# Binder variants against a Streptomyces WXG100 protein

The target is a WXG100 family type VII secretion target from Streptomyces.

Target sequence: MAGDLNISAGELRASAGAADSLVTDLRPSLKKAVEDLTAASASFRDWSAGPRMEETADGWGTALGTLCDNLSQHAQGMRLLANGRDIMEQEVLDSFRGW

Starting minibinder: SKLEKLLDEIKDVAEDFIDDVKKAELDELEDIFLDFLEKMKDKRKDLEELFIDASPEDKKKIKALHKAVSSKIEFETLAYKVLAIIQKDVDANN

Modelled complex:
Amino acid sequence: MAGDLNISAGELRASAGAADSLVTDLRPSLKKAVEDLTAASASFRDWSAGPRMEETADGWGTALGTLCDNLSQHAQGMRLLANGRDIMEQEVLDSFRGW
Amino acid sequence: SKLEKLLDEIKDVAEDFIDDVKKAELDELEDIFLDFLEKMKDKRKDLEELFIDASPEDKKKIKALHKAVSSKIEFETLAYKVLAIIQKDVDANN
């Protein structure tokens, strides 16, 4: 089992760390995008599209906020998977020891 | 007007994207985000071109929309990078 996958526990842990760092930046970036679209709606107030831009911003923010949560969960899952592989690898090594 | 048409196109791209994201499985999201990024970058370029000869009133609208589109692109770029990492790990683990 250990070492027969395309990715090692160390590589998986490094990927989880990179993903965690990017996910931490996702939420403020989403907040900025929603805020900028909401602010833009004020510039379109004299058009029929203006009031609906704010509603679209809120809906978009909610949908992608859920996506951010899902991505955070997946990054966490990659870390848990890496931990499980380290435990399994140690158990294999222990099974060969002295017997 | 050209600006009204472009705003409608941007709206359509954003709505299609959200519909796609809501229906997508994890292994489909990377391509969905890439497609959105390419389309939205094209629309941002169209806004920049329209800005050059726009009236002062339209310039205000275009500038505000350009900022909002740029912020969407920044978010989607970060999300795409996270998705690419996750998809690579999922593929390798399967």

All structures and effects on binding here are computed from a model's assessment of the interface, not measured.

## Along the binder's third helix

The first candidate changes A to Y at position 64 and scores far below the start, which remains the reference. Binder A64 rests against target A40, whereas the tyrosine variant cannot be placed reliably. The helices probably approach too closely here to admit an aromatic ring.

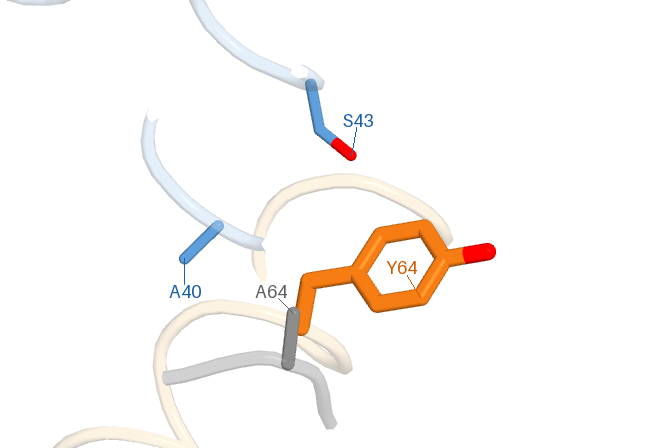
A to Y at position 64, with the old side chain gray, the new one orange, and target A40 and S43 blue. Throughout, dashed lines are the polar contacts of just the one model drawn; the text goes by what most predictions agree on, which may be fewer bonds.

Changing D to V at position 89 is expected to help, and this candidate becomes the reference. The aspartate hydrogen-bonds to target S15 but lies against hydrophobic L12 and M78. Valine gives up the bond and keeps both nonpolar neighbors, which likely suit it better than a partly buried charge.

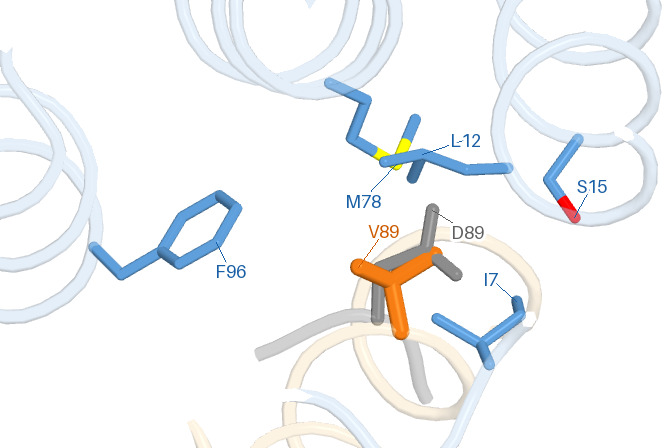
D to V at position 89, among target I7, L12, S15, M78 and F96.

Next come L to K at position 65, L to F at position 78 and A to D at position 92, together a far poorer predicted binder. The original residues meet target F44, D25 and N6/I7, respectively, and the variant has no dependable docking arrangement. New charges beside hydrophobic F44 and I7 are plausible culprits, though no substitution is isolated.

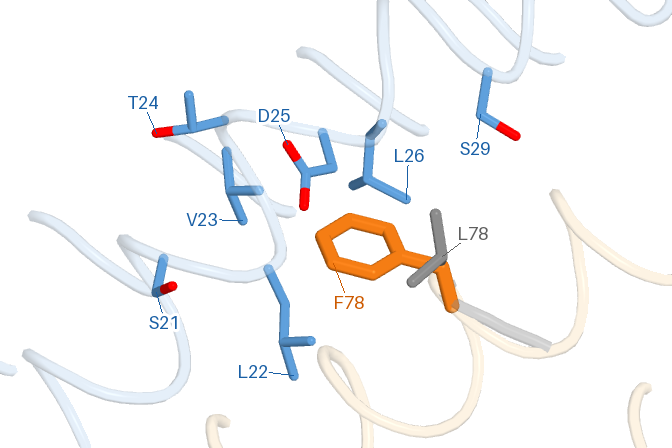
L to F at position 78, overlaid on the reference pose near target L22, D25, L26 and S29.

Swapping K to R at position 61 is predicted to be neutral, so lysine stays. Both side chains lie against target S43, F44 and W47 and hydrogen-bond to the S43 backbone. Arginine loses the salt bridge to target D46, suggesting that this exact pairing is dispensable.

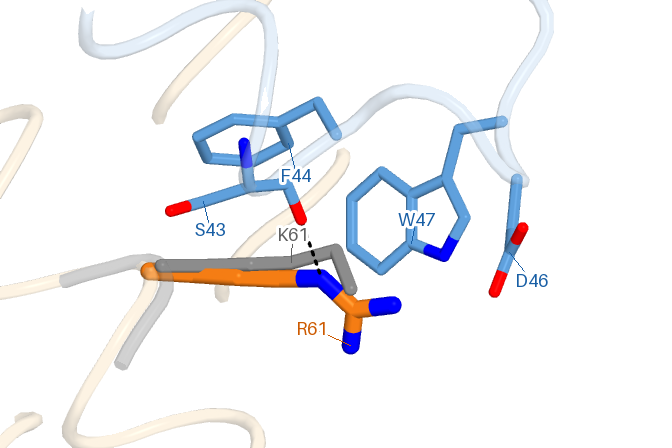
K to R at position 61, beside target S43, F44, D46 and W47.

With I to V at position 18 and A to H at position 68, predicted affinity falls sharply. In the reference, binder I18 touches target W60, A63 and L64, while binder A68 sits against target D36 and L37. The variant yields no trustworthy complex, so lost packing from valine and crowding from histidine both remain possible.

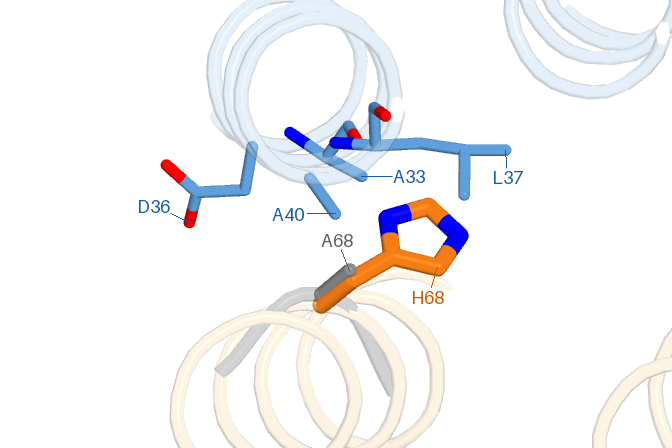
A to H at position 68, overlaid on the reference pose with target A33, D36, L37 and A40.

The substitution S to A at position 71 is predicted to be strongly deleterious. Serine fits against target A33 and D36 and hydrogen-bonds to K32 and D36; with alanine, the binder's placement becomes uncertain. Since only a hydroxyl is removed, its polar interactions appear important, and serine is retained.

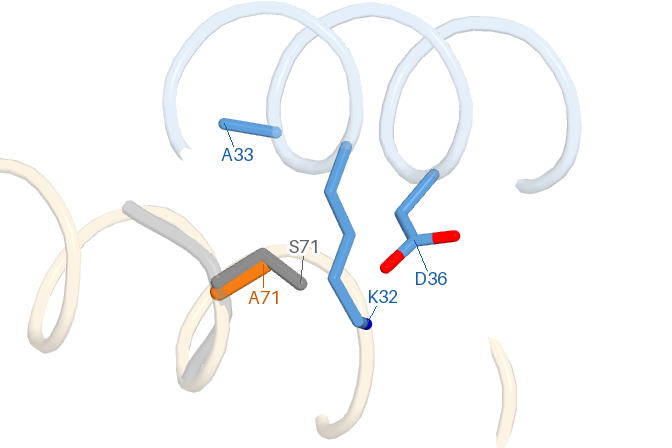
S to A at position 71, facing target K32, A33 and D36.

## Around target R52 and W60

Combining K to L at position 11 with A to I at position 14 gives a better predicted binder, and both enter the reference. Previously, binder K11 has no consistent partner and A14 only grazes target W60. Now L11 lies against target R52, M53 and T56, and I14 against T56 and W60. Binder D8 and D12 also gain salt bridges to target R52, although binder I18 loses some packing. The pair seems to seat the first helix more fully.

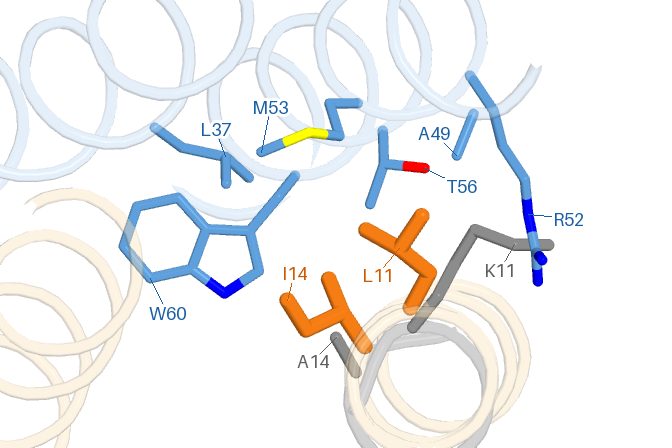
K to L at position 11 and A to I at position 14, with target R52, M53, T56 and W60.

A candidate carrying K to Y at position 72 and V to M at position 82 scores level with the reference and is set aside. Tyrosine keeps the lysine's contacts with target L37 and W60 but trades a backbone hydrogen bond to A33 for packing. Methionine adds target A19, which binder I85 loses. These exchanges may simply cancel.

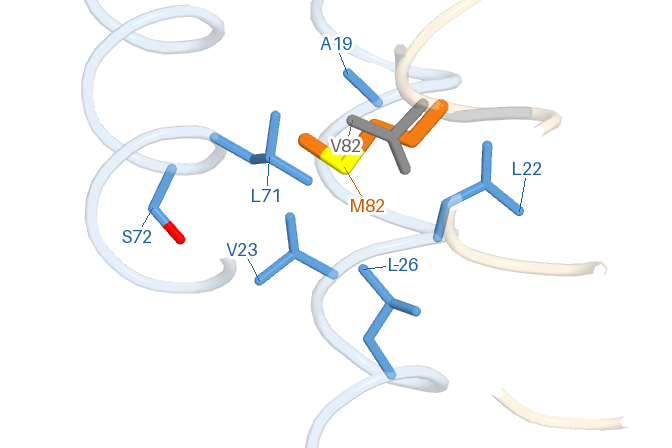
V to M at position 82, among target A19, L22, V23, L26 and L71.

Changing L to K at position 11 along with N to D at position 93 is expected to hurt. Lysine still reaches target R52, M53 and T56, but puts a positive charge near R52, whose salt bridges to binder D12 and E15 disappear. Binder D93 gains a bridge to target R85. Repulsion at R52 plausibly outweighs that gain, and neither substitution is kept.

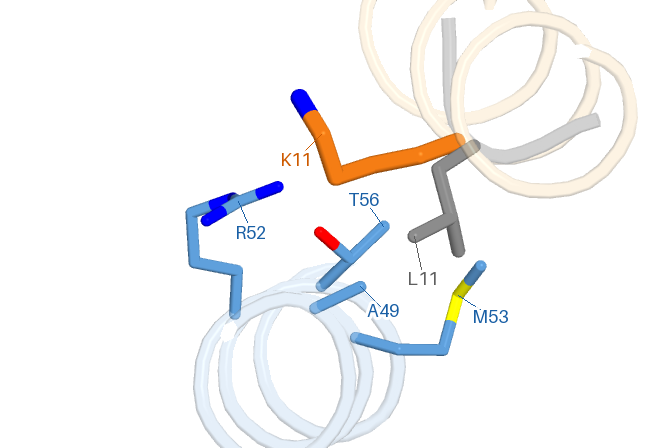
L to K at position 11, near target A49, R52, M53 and T56.

## The binder's second helix and neighboring packing

Predicted affinity falls with D to G at position 8, L to I at position 26 and E to P at position 74.

Glycine forfeits the salt bridge to target R52.

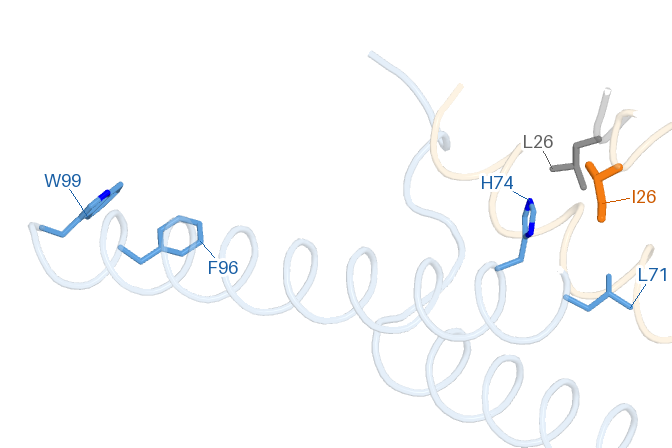
L to I at position 26, with target L71, H74, F96 and W99.

The combination of F to I at position 33, K to W at position 61 and A to Y at position 79 scores below the reference. Isoleucine loses target L67. Tryptophan stays against target S43, F44 and W47 but lacks the lysine's hydrogen bond and salt bridge. Tyrosine gains packing with target L26, L67 and L71 and a bond to the L67 backbone, yet these additions do not rescue the set.

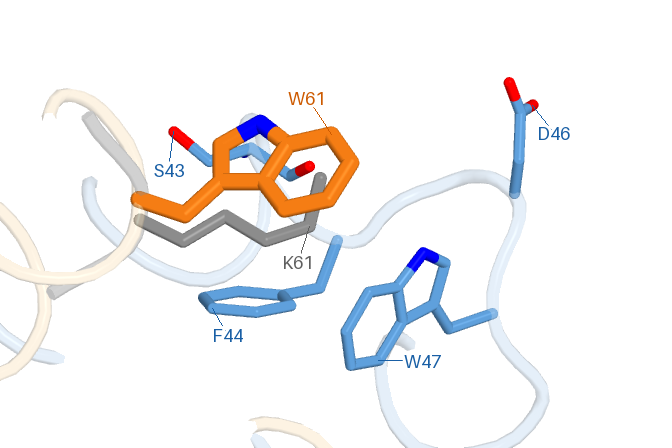
K to W at position 61, beside target S43, F44, D46 and W47.

Together, L to A at position 7, E to T at position 76 and V to L at position 82 are predicted to be beneficial, and all carry forward. Binder L82 adds target A19 and L26 to the valine's L22, V23 and L71. Binder A7 retains only target F44, and T76 gives up a hydrogen bond to target W60. Fuller hydrophobic packing and removal of a charge beside W60 could each contribute.

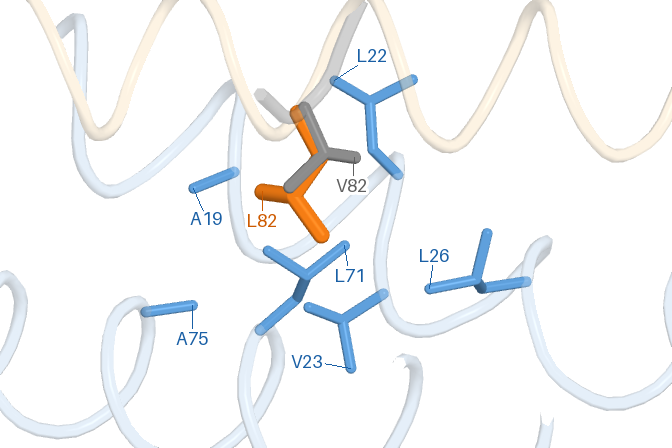
V to L at position 82, among target A19, L22, V23, L26 and L71.

Substituting F to I at position 36 leaves predicted affinity about unchanged, so phenylalanine remains. Its ring touches target W60, while isoleucine finds no lasting partner. That contact may be redundant because binder I14, F17, I18 and F75 also cover W60.

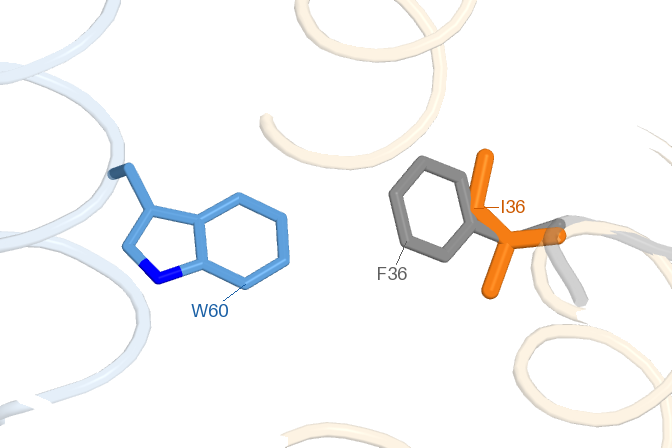
F to I at position 36, near target W60.

## The central contacts and the first helix's edge

Pairing A to Y at position 68 with F to Y at position 75 produces a poorer predicted binder. Binder Y68 extends to target A40, while Y75 loses target C68 and hydrogen-bonds to the L64 backbone. Binder L3 and A7 also lose target F44. Extra bulk may pry the helices apart, or the hydroxyl at 75 may suit its nonpolar pocket poorly.

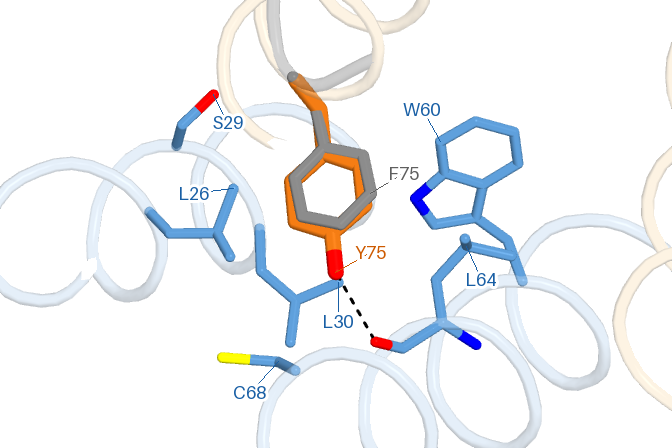
F to Y at position 75, surrounded by target L26, S29, L30, W60, L64 and C68.

The candidate with L to I at position 3 and A to T at position 68 is predicted to be neutral and is not adopted. Isoleucine preserves contact with target F44 and W47. Threonine keeps target D36 and L37 and adds a bond to the L37 backbone. Position 68 apparently accommodates a modest enlargement, whereas both candidates with a ring there score lower.

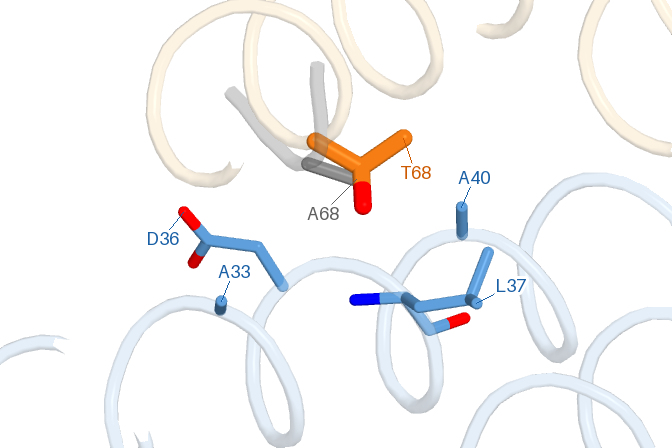
A to T at position 68, facing target A33, D36, L37 and A40.

Changing D to K at position 8 scores about the same as the reference, which keeps aspartate. The salt bridge to target R52 gives way to a glancing contact, perhaps tolerated because binder D12 and E15 also pair with R52. Losing this bridge is therefore unlikely to explain the earlier glycine-containing candidate. There, binder residue 26 shifts from target W99 to H74 and P74 meets target L26, but helix destabilization by glycine and proline seems the likelier cause.

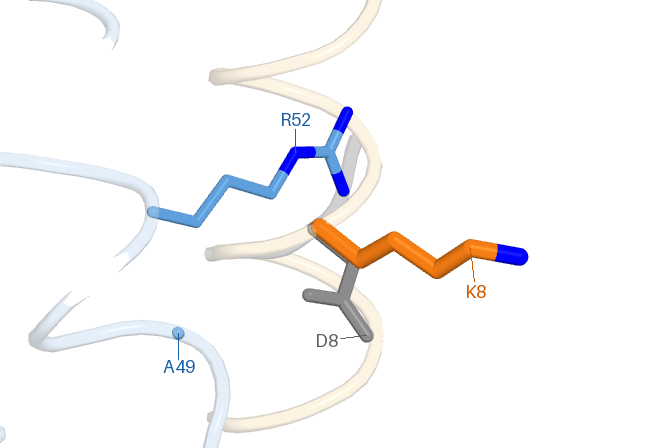
D to K at position 8, near target A49 and R52.

## What this target wants from a binder

The best design scores far above the start and carries A7, L11, I14, T76, L82 and V89.

Its sequence: SKLEKLADEILDVIEDFIDDVKKAELDELEDIFLDFLEKMKDKRKDLEELFIDASPEDKKKIKALHKAVSSKIEFTTLAYKLLAIIQKVVDANN

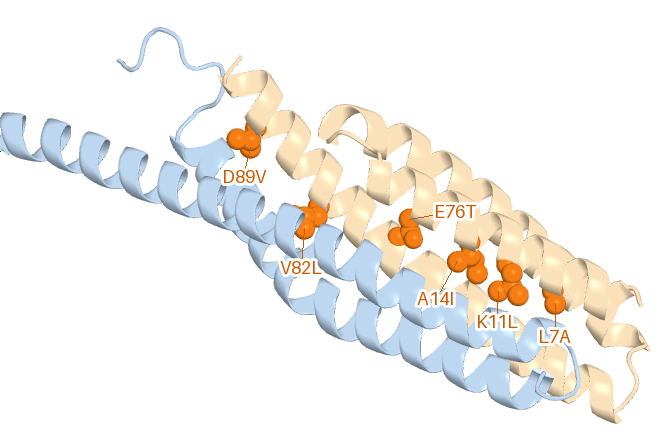
The final complex, with the target pale blue, the binder pale orange and side chains differing from the start as orange spheres.

The predictions favor a hydrophobic stripe on the binder's third helix: F75 in the pocket around target L30 and W60, L82 against target L22 and L26, and V89 beside target L12 and M78. On the first helix, they favor aliphatic residues at 11 and 14, covering target M53, T56 and W60, with acidic neighbors near target R52.

They also favor small side chains at binder positions 64 and 68, a serine hydroxyl at 71, and lysine or arginine at 61. Positions 8 and 36 look more forgiving. Avoid a large ring at 64 and loss of the hydroxyl at 71. Less certainly, since the evidence comes from combined substitutions, avoid rings at 68, charges at 11, 65 and 92, and glycine or proline within the helices.